Designing a minibinder against charged multivesicular body protein 1a

The target is charged multivesicular body protein 1a from Plagiorchiida, an order of flukes, and the sequence used may be just one domain of it. The site is mostly helical, combines hydrophobic and polar side chains, and takes in both ends of the chain.

Target sequence: MVSVVRKQKYRIQRDINALQLQNKRVTADIKKRAKDGRLDEAKILARELVNSRKAVSRLYAAGAHLDCIISELNYQATTSKLTNSIQSATSVMKSMSALMKVSP

Starting binder, 86 residues: GFIAQMRDLKRKSRRLVKRANRLQRQIRSSKTSGASKAAKRKQLAKVQKKLRKIKKQFYAVLKAFLIAFGEAMDAFNNNSGGSSNN

This is the structural model for those sequences.
Amino acid sequence: MVSVVRKQKYRIQRDINALQLQNKRVTADIKKRAKDGRLDEAKILARELVNSRKAVSRLYAAGAHLDCIISELNYQATTSKLTNSIQSATSVMKSMSALMKVSP
Amino acid sequence: GFIAQMRDLKRKSRRLVKRANRLQRQIRSSKTSGASKAAKRKQLAKVQKKLRKIKKQFYAVLKAFLIAFGEAMDAFNNNSGGSSNN
């Protein structure tokens, strides 16, 4: 169970790194087009960059939610605390599902 | 889906935890006879077995959710990374 969650966190970090690298390249392209006087093209890319930064923010939130799940799994619920563990996991699952609805 | 399954498991676990707590209090009570305590310990064992089954189901649903989430994340990146503009 813990290794499955660690795999998902690794995937999230990989995706963050890829988007941030892409954002760096897009930022440089925006600067070049603006310097060349191609302002309409720069504005279109700037809108794309804002959307990409929002996606990065959502991925950081997903990573934080996975950290909560890892903490829950490491403590292993006793039967007396099982209801609380289910409630906590459900809240995190709702937040993660809401992030996915915003992704397209 | 996954949220509905978790809500069902939460409801079932709450009911069984309450029953387990009641049985534990009765077993500790000086008012409960030795024969009655033995019967209540047997009932408590059955309740704890049901709780362990719910625990297994909880982790199974959680694992399935995390796999589905990872697949959705891969699909999201493929759509974003599939752009020819990169």
């Amino acid at each position: 169970m813990v290794s499955v969650v660690r795999k998902q966190k690794y995937r999230i970090q990989r995706d963050i790194n890829a988007l941030q690298l892409q954002n760096k390249r897009v930022t440089a392209d925006i600067k070049k087009r603006a310097k060349d006087g191609r302002l309409d093209e720069a504005k279109i890319l700037a809108r794309e960059l804002v959307n990409s930064r929002k996606a990065v923010s959502r991925l950081y939130a997903a990573g934080a939610h996975l950290d909560c799940i890892i903490s829950e799994l490491n403590y292993q619920a006793t039967t007396s605390k099982l209801t609380n563990s289910i409630q906590s996991a459900t809240s995190v699952m709702k937040s993660m599902s809401a992030l996915m609805k915003v992704s397209p | 889906g996954f949220i509905a399954q978790m809500r069902d498991l939460k409801r079932k676990s709450r009911r069984l935890v309450k029953r387990a707590n009641r049985l534990q209090r009765q077993i500790r009570s000086s008012k409960t006879s030795g024969a009655s305590k033995a019967a209540k310990r047997k009932q408590l064992a059955k309740v704890q077995k049901k709780l362990r089954k719910i625990k297994k189901q909880f982790y199974a649903v959680l694992k399935a959710f995390l796999i589905a989430f990872g697949e959705a994340m891969d699909a999201f990146n493929n759509n974003s990374g599939g752009s020819s503009n990169n």

The binder meets the target with two helices. Its first lies along target residues 82 to 94, while its second reaches across that stretch and to the target's N-terminal helix. Every structure and every verdict on binding here comes from computation, and none has been measured. Each trial makes substitutions in the parent, the best binder so far, and is compared with it.

1. What happens when the binder's second helix takes F58->L and F76->L? Predicted binding is stronger. F58 lay against target S85, I86 and A89; the smaller leucine keeps I86 and picks up L73. F76 had no lasting contact, whereas L76 reaches target M100. Binder K55 also moves its hydrogen bond from the backbone of target A77 to that of L73. Leucine may fit these hydrophobic surfaces better than a rigid ring, though neither substitution is tested alone. Both are carried forward in the new parent.

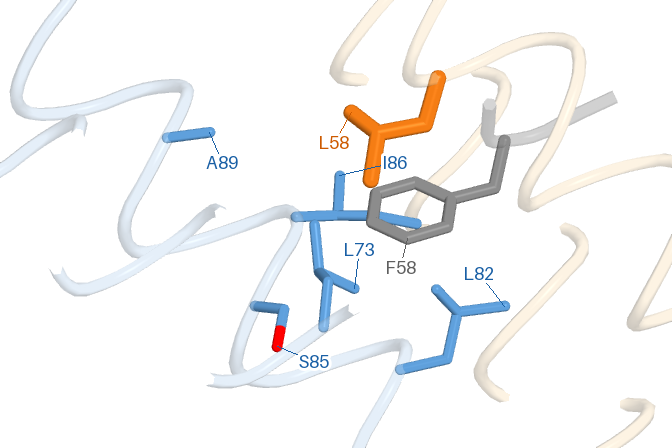
F58->L near target L73, I86 and A89, with the old side chain gray, the new one orange and the target's residues blue. In every panel, a dashed line is a polar contact in that particular model; some don't hold up in repeat predictions, and the text doesn't count them.

2. How does the new parent respond to Y59->T and L66->Y, both in the second helix? The variant is expected to be a weaker binder. Y59 covered target M1, V2, V5 and L73, while the short threonine holds none of them steadily. Binder Y66 keeps target I12 and L66 but trades Q8 for I70. Lost coverage or an awkwardly large ring could be responsible, and the parent stays.

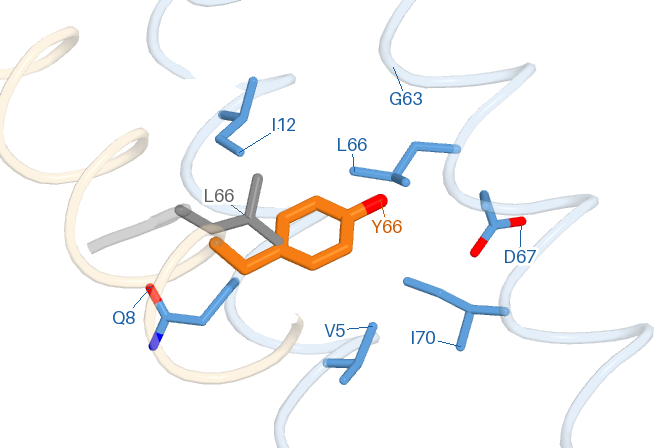
L66->Y among target Q8, I12, L66 and I70.

3. What do L51->A, F65->W and M73->R do along the second helix? Together they are predicted to be harmful. A51 keeps target T79 but no longer reaches L82, and W65 meets the same target methionines, M93 and M96, as F65 did. R73 still touches target D15 and M100 but gives up I16 and L19, with no salt bridge to D15 in return. Thinner hydrophobic packing is a plausible cause.

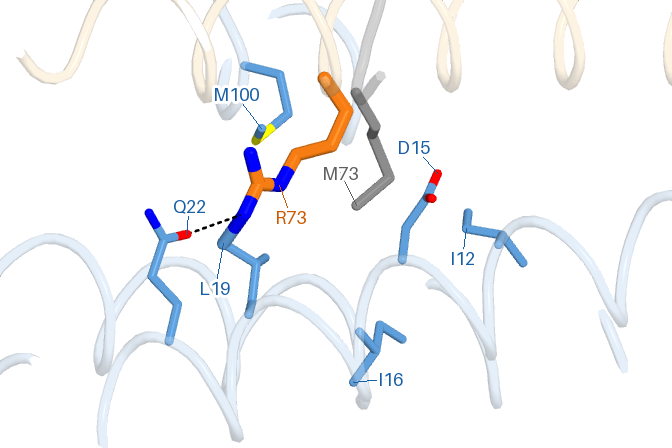
M73->R beside target D15, I16, L19 and M100.

4. Suppose the first helix takes S13->V and the second Q48->D and K55->E: what follows? Predicted binding is much weaker, and no reliable complex emerges. In the parent, S13 hydrogen-bonds to target T83, K55 hydrogen-bonds to the backbone of target L73, and Q48 has no regular partner. Valine lacks serine's hydroxyl, and glutamate cannot donate a hydrogen bond as lysine does. Either loss might matter, but there is no trustworthy structure to check.

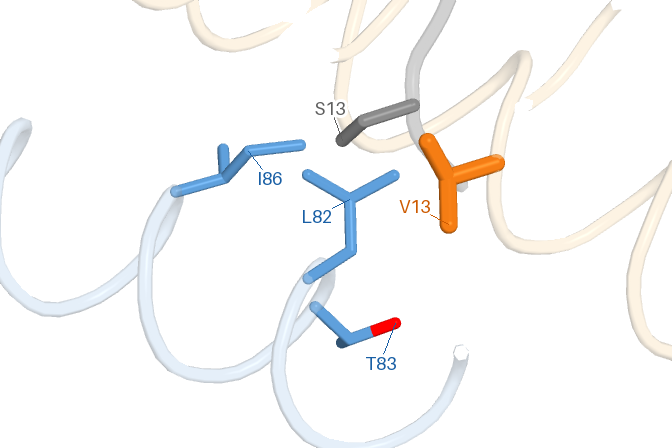
S13->V near target L82, T83 and I86.

5. Where do K10->L in the first helix and L51->I and L66->I in the second lead? They give weaker predicted binding. L10 keeps lysine's packing against target T83, I86 and Q87 but loses the hydrogen bond to Q87. I51 lets go of target L82, as alanine did, while I66 keeps its neighbors. Isoleucine branches close to the backbone and is less suited to helices than leucine, which may contribute.

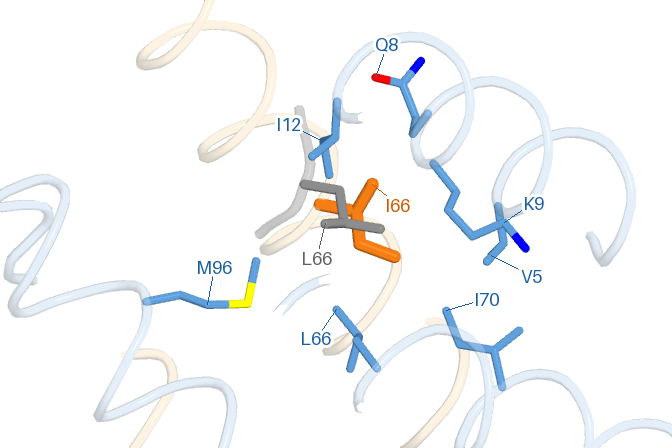
L66->I facing target Q8, I12 and L66.

6. What is the effect of the adjacent second-helix substitutions L62->F and K63->R? The result is expected to be a weaker binder. L62 touched target V5 and M93; phenylalanine leaves V5 and spreads over I69, A89, V92 and M93. R63 meets target V4 just as lysine did. Meanwhile, binder L58 loses its contact with target L73, and binder K55 its hydrogen bond there. The ring may win its own contacts by displacing its neighbors.

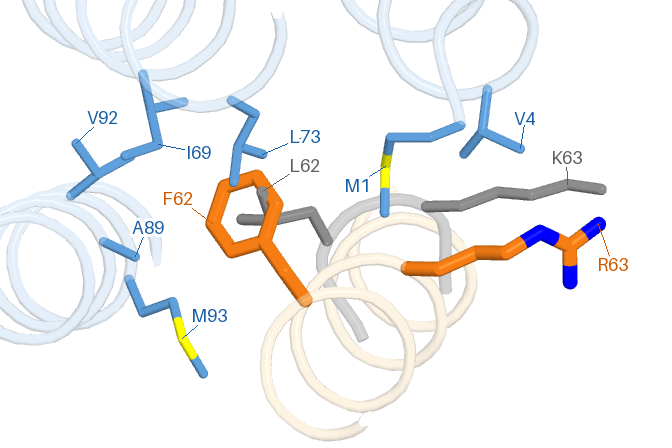
L62->F and K63->R with target V4, I69, A89, V92 and M93.

7. How does the binder fare with V17->Y in the first helix and K55->W and Y59->Q in the second? Predicted binding is far weaker. Y17 loses valine's contact with target S80. W55 lies against target L73, Q76 and L82 but lacks lysine's backbone hydrogen bond, and Q59 only grazes target M1. The binder shifts, and its L58 parts from target L73. Added bulk and lost hydrophobic cover may both unsettle this region.

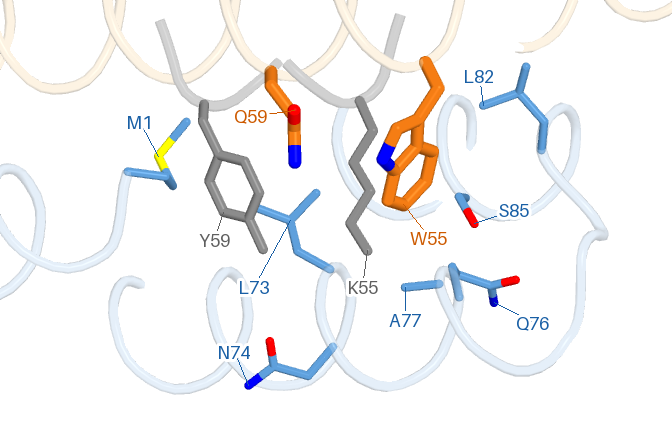
K55->W and Y59->Q near target M1, L73, Q76 and L82.

8. What comes of I3->M in the first helix with Y59->D in the second? The pair is predicted to be harmful. M3 keeps isoleucine's partners, target M93 and K94. D59 retains only target L73, losing M1, V2 and V5, and the binder settles into a different position. A short, charged side chain is a poor match for those nonpolar residues, making aspartate the likelier culprit.

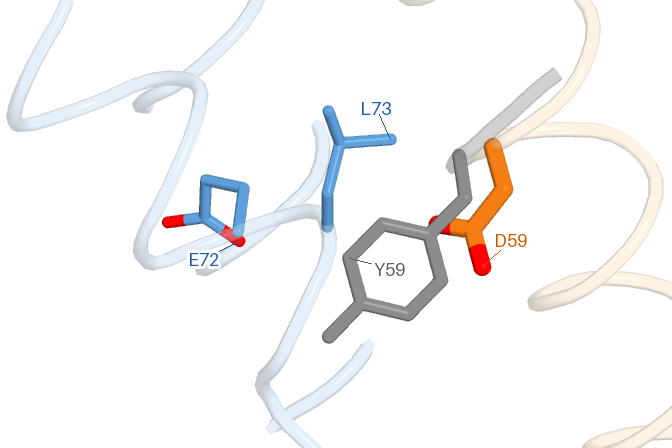
Y59->D near target E72 and L73, with the old binder laid onto the new pose.

9. What if the first helix takes M6->I while the second takes L51->R and K56->E? The variant is expected to be a much weaker binder, and it cannot be placed on the target with confidence. The parent's M6 rests on target A89, T90 and M93, its L51 on T79 and L82, and its K56 on M1. Shortening methionine or putting a charge beside target L82 could disrupt packing, but the effects cannot be separated.

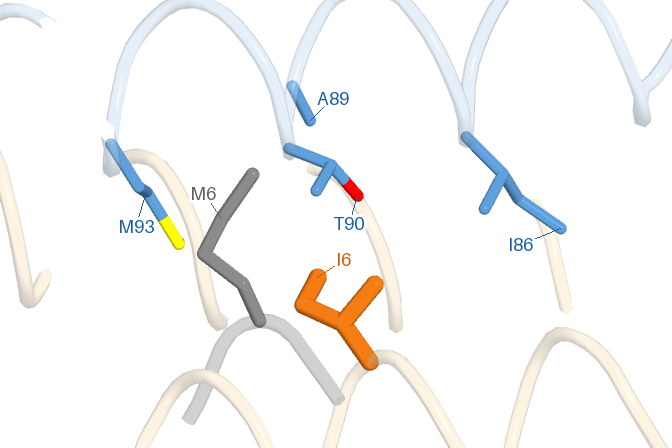
M6->I beside target I86, A89, T90 and M93.

10. What happens when K10->L in the first helix is combined with I67->V in the second and N86->P at the tail? The set is predicted to be harmless, with no clear gain. L10 again keeps its packing and loses the hydrogen bond to target Q87. V67 leaves target Q8 and just brushes R11, while the tail makes no lasting contact either way. That hydrogen bond appears dispensable, which points toward the isoleucines in trial 5. The parent is retained.

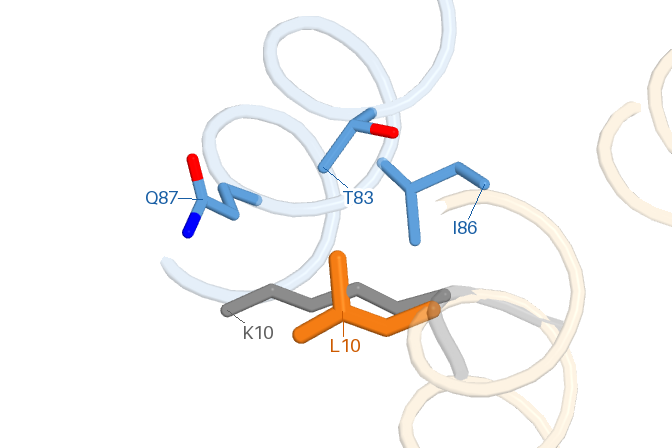
K10->L against target T83, I86 and Q87.

11. How do G1->N at the N-terminus and R52->D and L62->F in the second helix perform? Predicted binding is weaker. N1 makes fuller contact with target P104, and binder position 52 stays without a partner. F62 again spreads widely, this time reaching target L73 too, while binder K55 loses both its packing and its hydrogen bond there. Two similar results suggest that phenylalanine crowds this spot, although it is never tried alone.

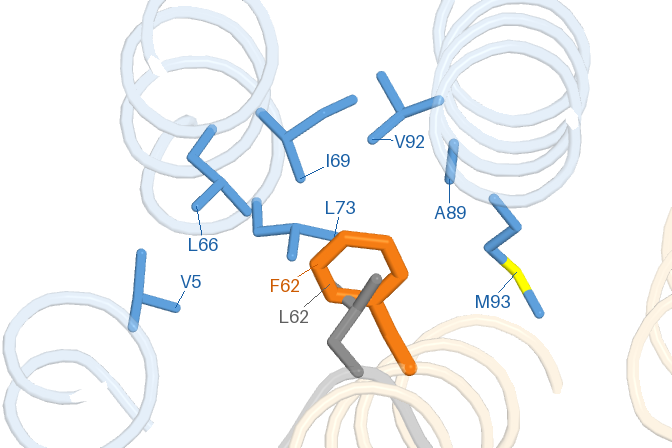
L62->F amid target I69, L73, A89, V92 and M93.

12. What do R7->W and R14->S do in the first helix? Predicted binding is essentially unchanged. Tryptophan removes a positive charge near target K94 but only skims T90 and K94. S14 preserves the hydrogen bond with target T83, which involves backbone and evidently does not need arginine. Any relief of repulsion may be offset by lost contacts, such as binder K10 with target I86. The parent stays.

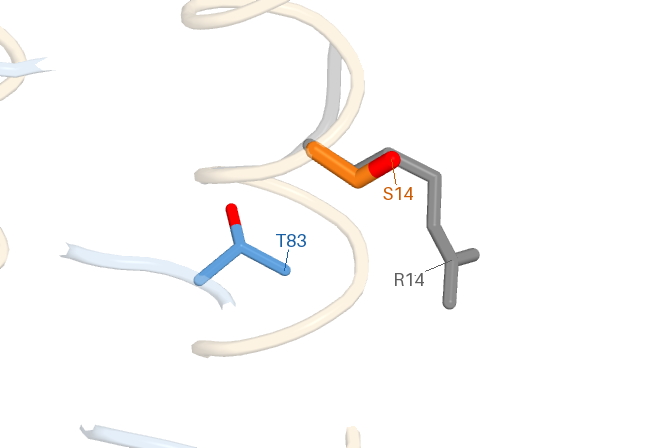
R14->S next to target T83.

13. What results from L9->I in the first helix and F65->K in the second? They are predicted to be very harmful, leaving no dependable bound structure. L9 had touched target I86, and F65 lay on target M93 and M96. Methionines pack well against aromatic rings and offer nothing to balance a charge. Lysine is therefore the more obvious suspect, though isoleucine may share the blame.

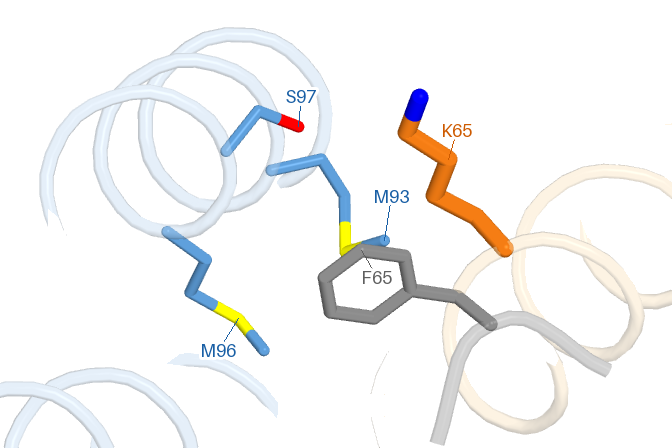
F65->K by target M93, M96 and S97.

14. Where do R7->L in the first helix and I54->T and L58->Q in the second leave the design? It is expected to be a far weaker binder, with no credible docked position. In the parent, I54 covers target L82, and L58 spans target L73 and I86. Making both polar probably strips the cover from this hydrophobic patch. Losing R7, near target K94, seems less important, since tryptophan was tolerated there.

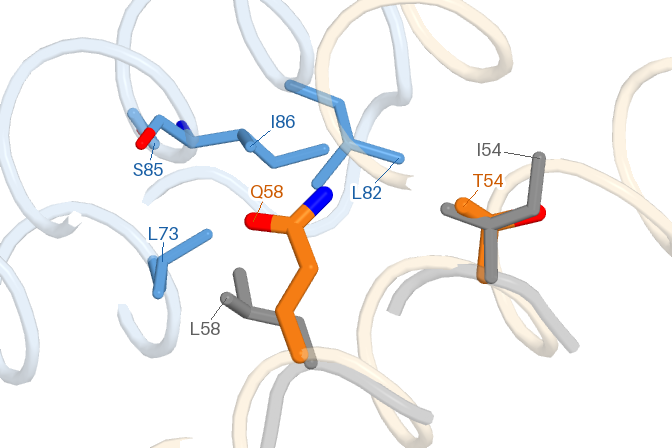
L58->Q and I54->T near target L73, L82 and I86, with the variant laid onto the earlier design's pose.

15. What happens with a glutamate in each helix, L9->E and F69->E? Predicted binding is much weaker. E9 barely reaches target I86, which leucine packed against. F69 sat among target I12, L59, M96 and M100, whereas E69 makes only glancing contact with M96, S97 and M100. Charged groups are costly to take out of water, so both probably suit these nonpolar surroundings poorly.

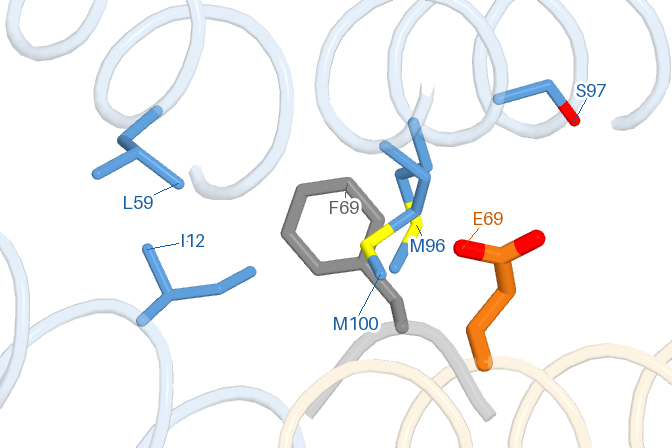
F69->E among target I12, L59, M96 and M100.

16. How do K56->Y and M73->N in the second helix turn out? They are predicted to be harmful. Y56 loses lysine's contact with target M1. N73 forms a hydrogen bond to target D15 but surrenders methionine's packing on D15, I16, L19 and M100. As with arginine, a polar side chain here seems not to repay the loss of hydrophobic contact.

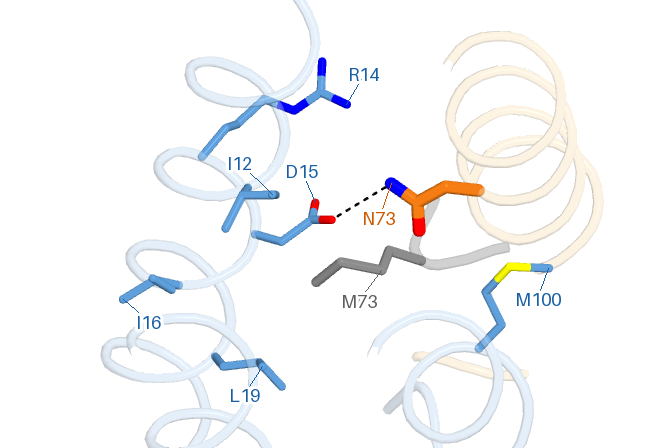
M73->N near target D15, I16, L19 and M100.

17. What follows from F2->Y in the first helix with Y59->V and D74->S in the second? The variant is expected to be a stronger binder. Y2 keeps target M93 and adds P104, with both packing and a hydrogen bond between the backbones. S74 removes a negative charge that sat close to target D15. V59 touches only target M1, so tyrosine's broad coverage is not essential. The new contact and reduced repulsion may explain the gain, but no substitution is isolated. All three pass into the new parent.

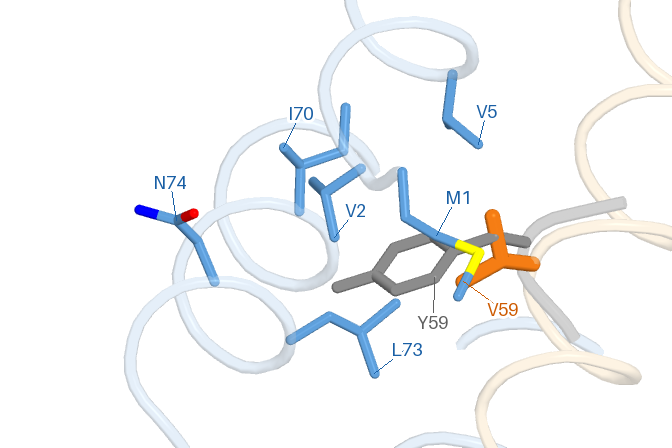
Y59->V near target M1, V2, V5 and L73.

18. How does this parent respond to I3->T in the first helix and I67->S and M73->L in the second? Predicted binding is about the same. T3 gives up isoleucine's contacts with target T90, M93, K94 and P104, and S67 only brushes target Q8 and R11. L73 in the binder keeps target D15 but loses I16. The contacts do not explain why these losses cost so little. The parent is kept.

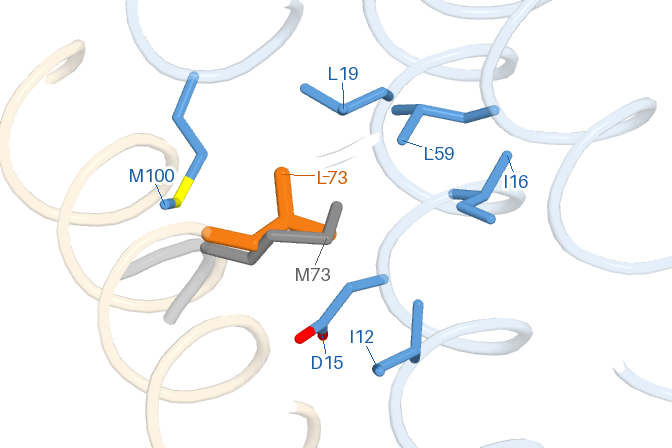
M73->L beside target I12, D15 and I16.

19. What do V59->W, F69->M and G70->F do in the second helix? They are predicted to be severely harmful. W59 extends from target M1 to V5 and I70, and F70 presses on target D15, which glycine hardly touched. M69 keeps target M96, M100 and V102 but loses I12 and L59. Binder L76 also parts from target M100. Removing the ring that spans these segments may be costly, and the added bulk may push the helix out of place.

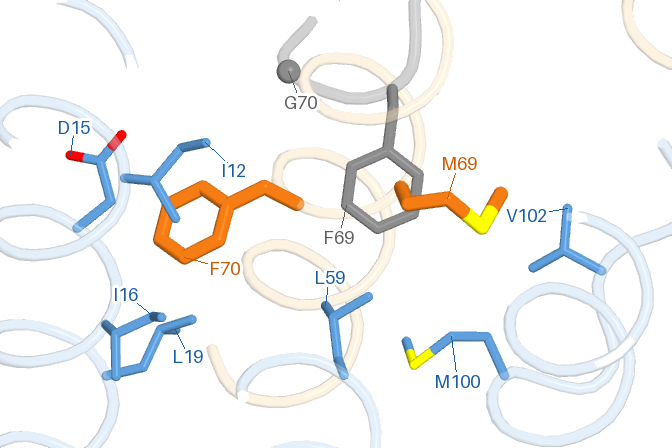
F69->M and G70->F with target I12, D15, L59, M100 and V102.

The best design overall comes from trial 17. It carries F2->Y, F58->L, Y59->V, D74->S and F76->L, its modelled interface is confident, and its predicted binding is far stronger than that of the starting binder.

Final sequence: GYIAQMRDLKRKSRRLVKRANRLQRQIRSSKTSGASKAAKRKQLAKVQKKLRKIKKQLVAVLKAFLIAFGEAMSALNNNSGGSSNN

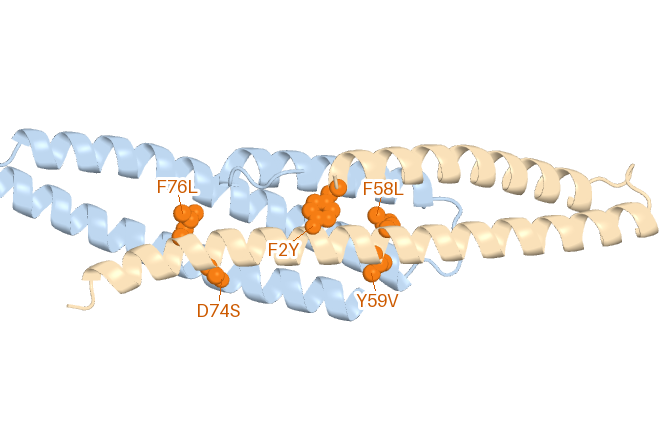
The whole final complex, with the target pale blue, the binder pale orange and the side chains that differ from the start as orange spheres.

The predictions favor a continuous hydrophobic face with well-matched side-chain sizes, although grouped substitutions leave each preference an inference. On the binder, L51, I54 and L58 cover the patch formed by target L73, L82 and I86, with M6 and L9 alongside. Leucine is favored at binder positions 62 and 66. Binder F65 suits target M93 and M96, and binder F69 links target I12 and L59 to M96 and M100. Nonpolar residues fare best at binder positions 73 and 76, and valine suffices at 59.

Around that face, the predictions favor keeping binder S13 and K55 for their hydrogen bonds to target T83 and the backbone of target L73. The best design also has Y2 against target P104 and a neutral residue at 74, near target D15. Binder positions 3, 7, 10, 14 and 67 tolerate some change. The predictions argue against polar or charged side chains on the hydrophobic face, phenylalanine at binder position 62, and bulky rings added simply to touch more of the target.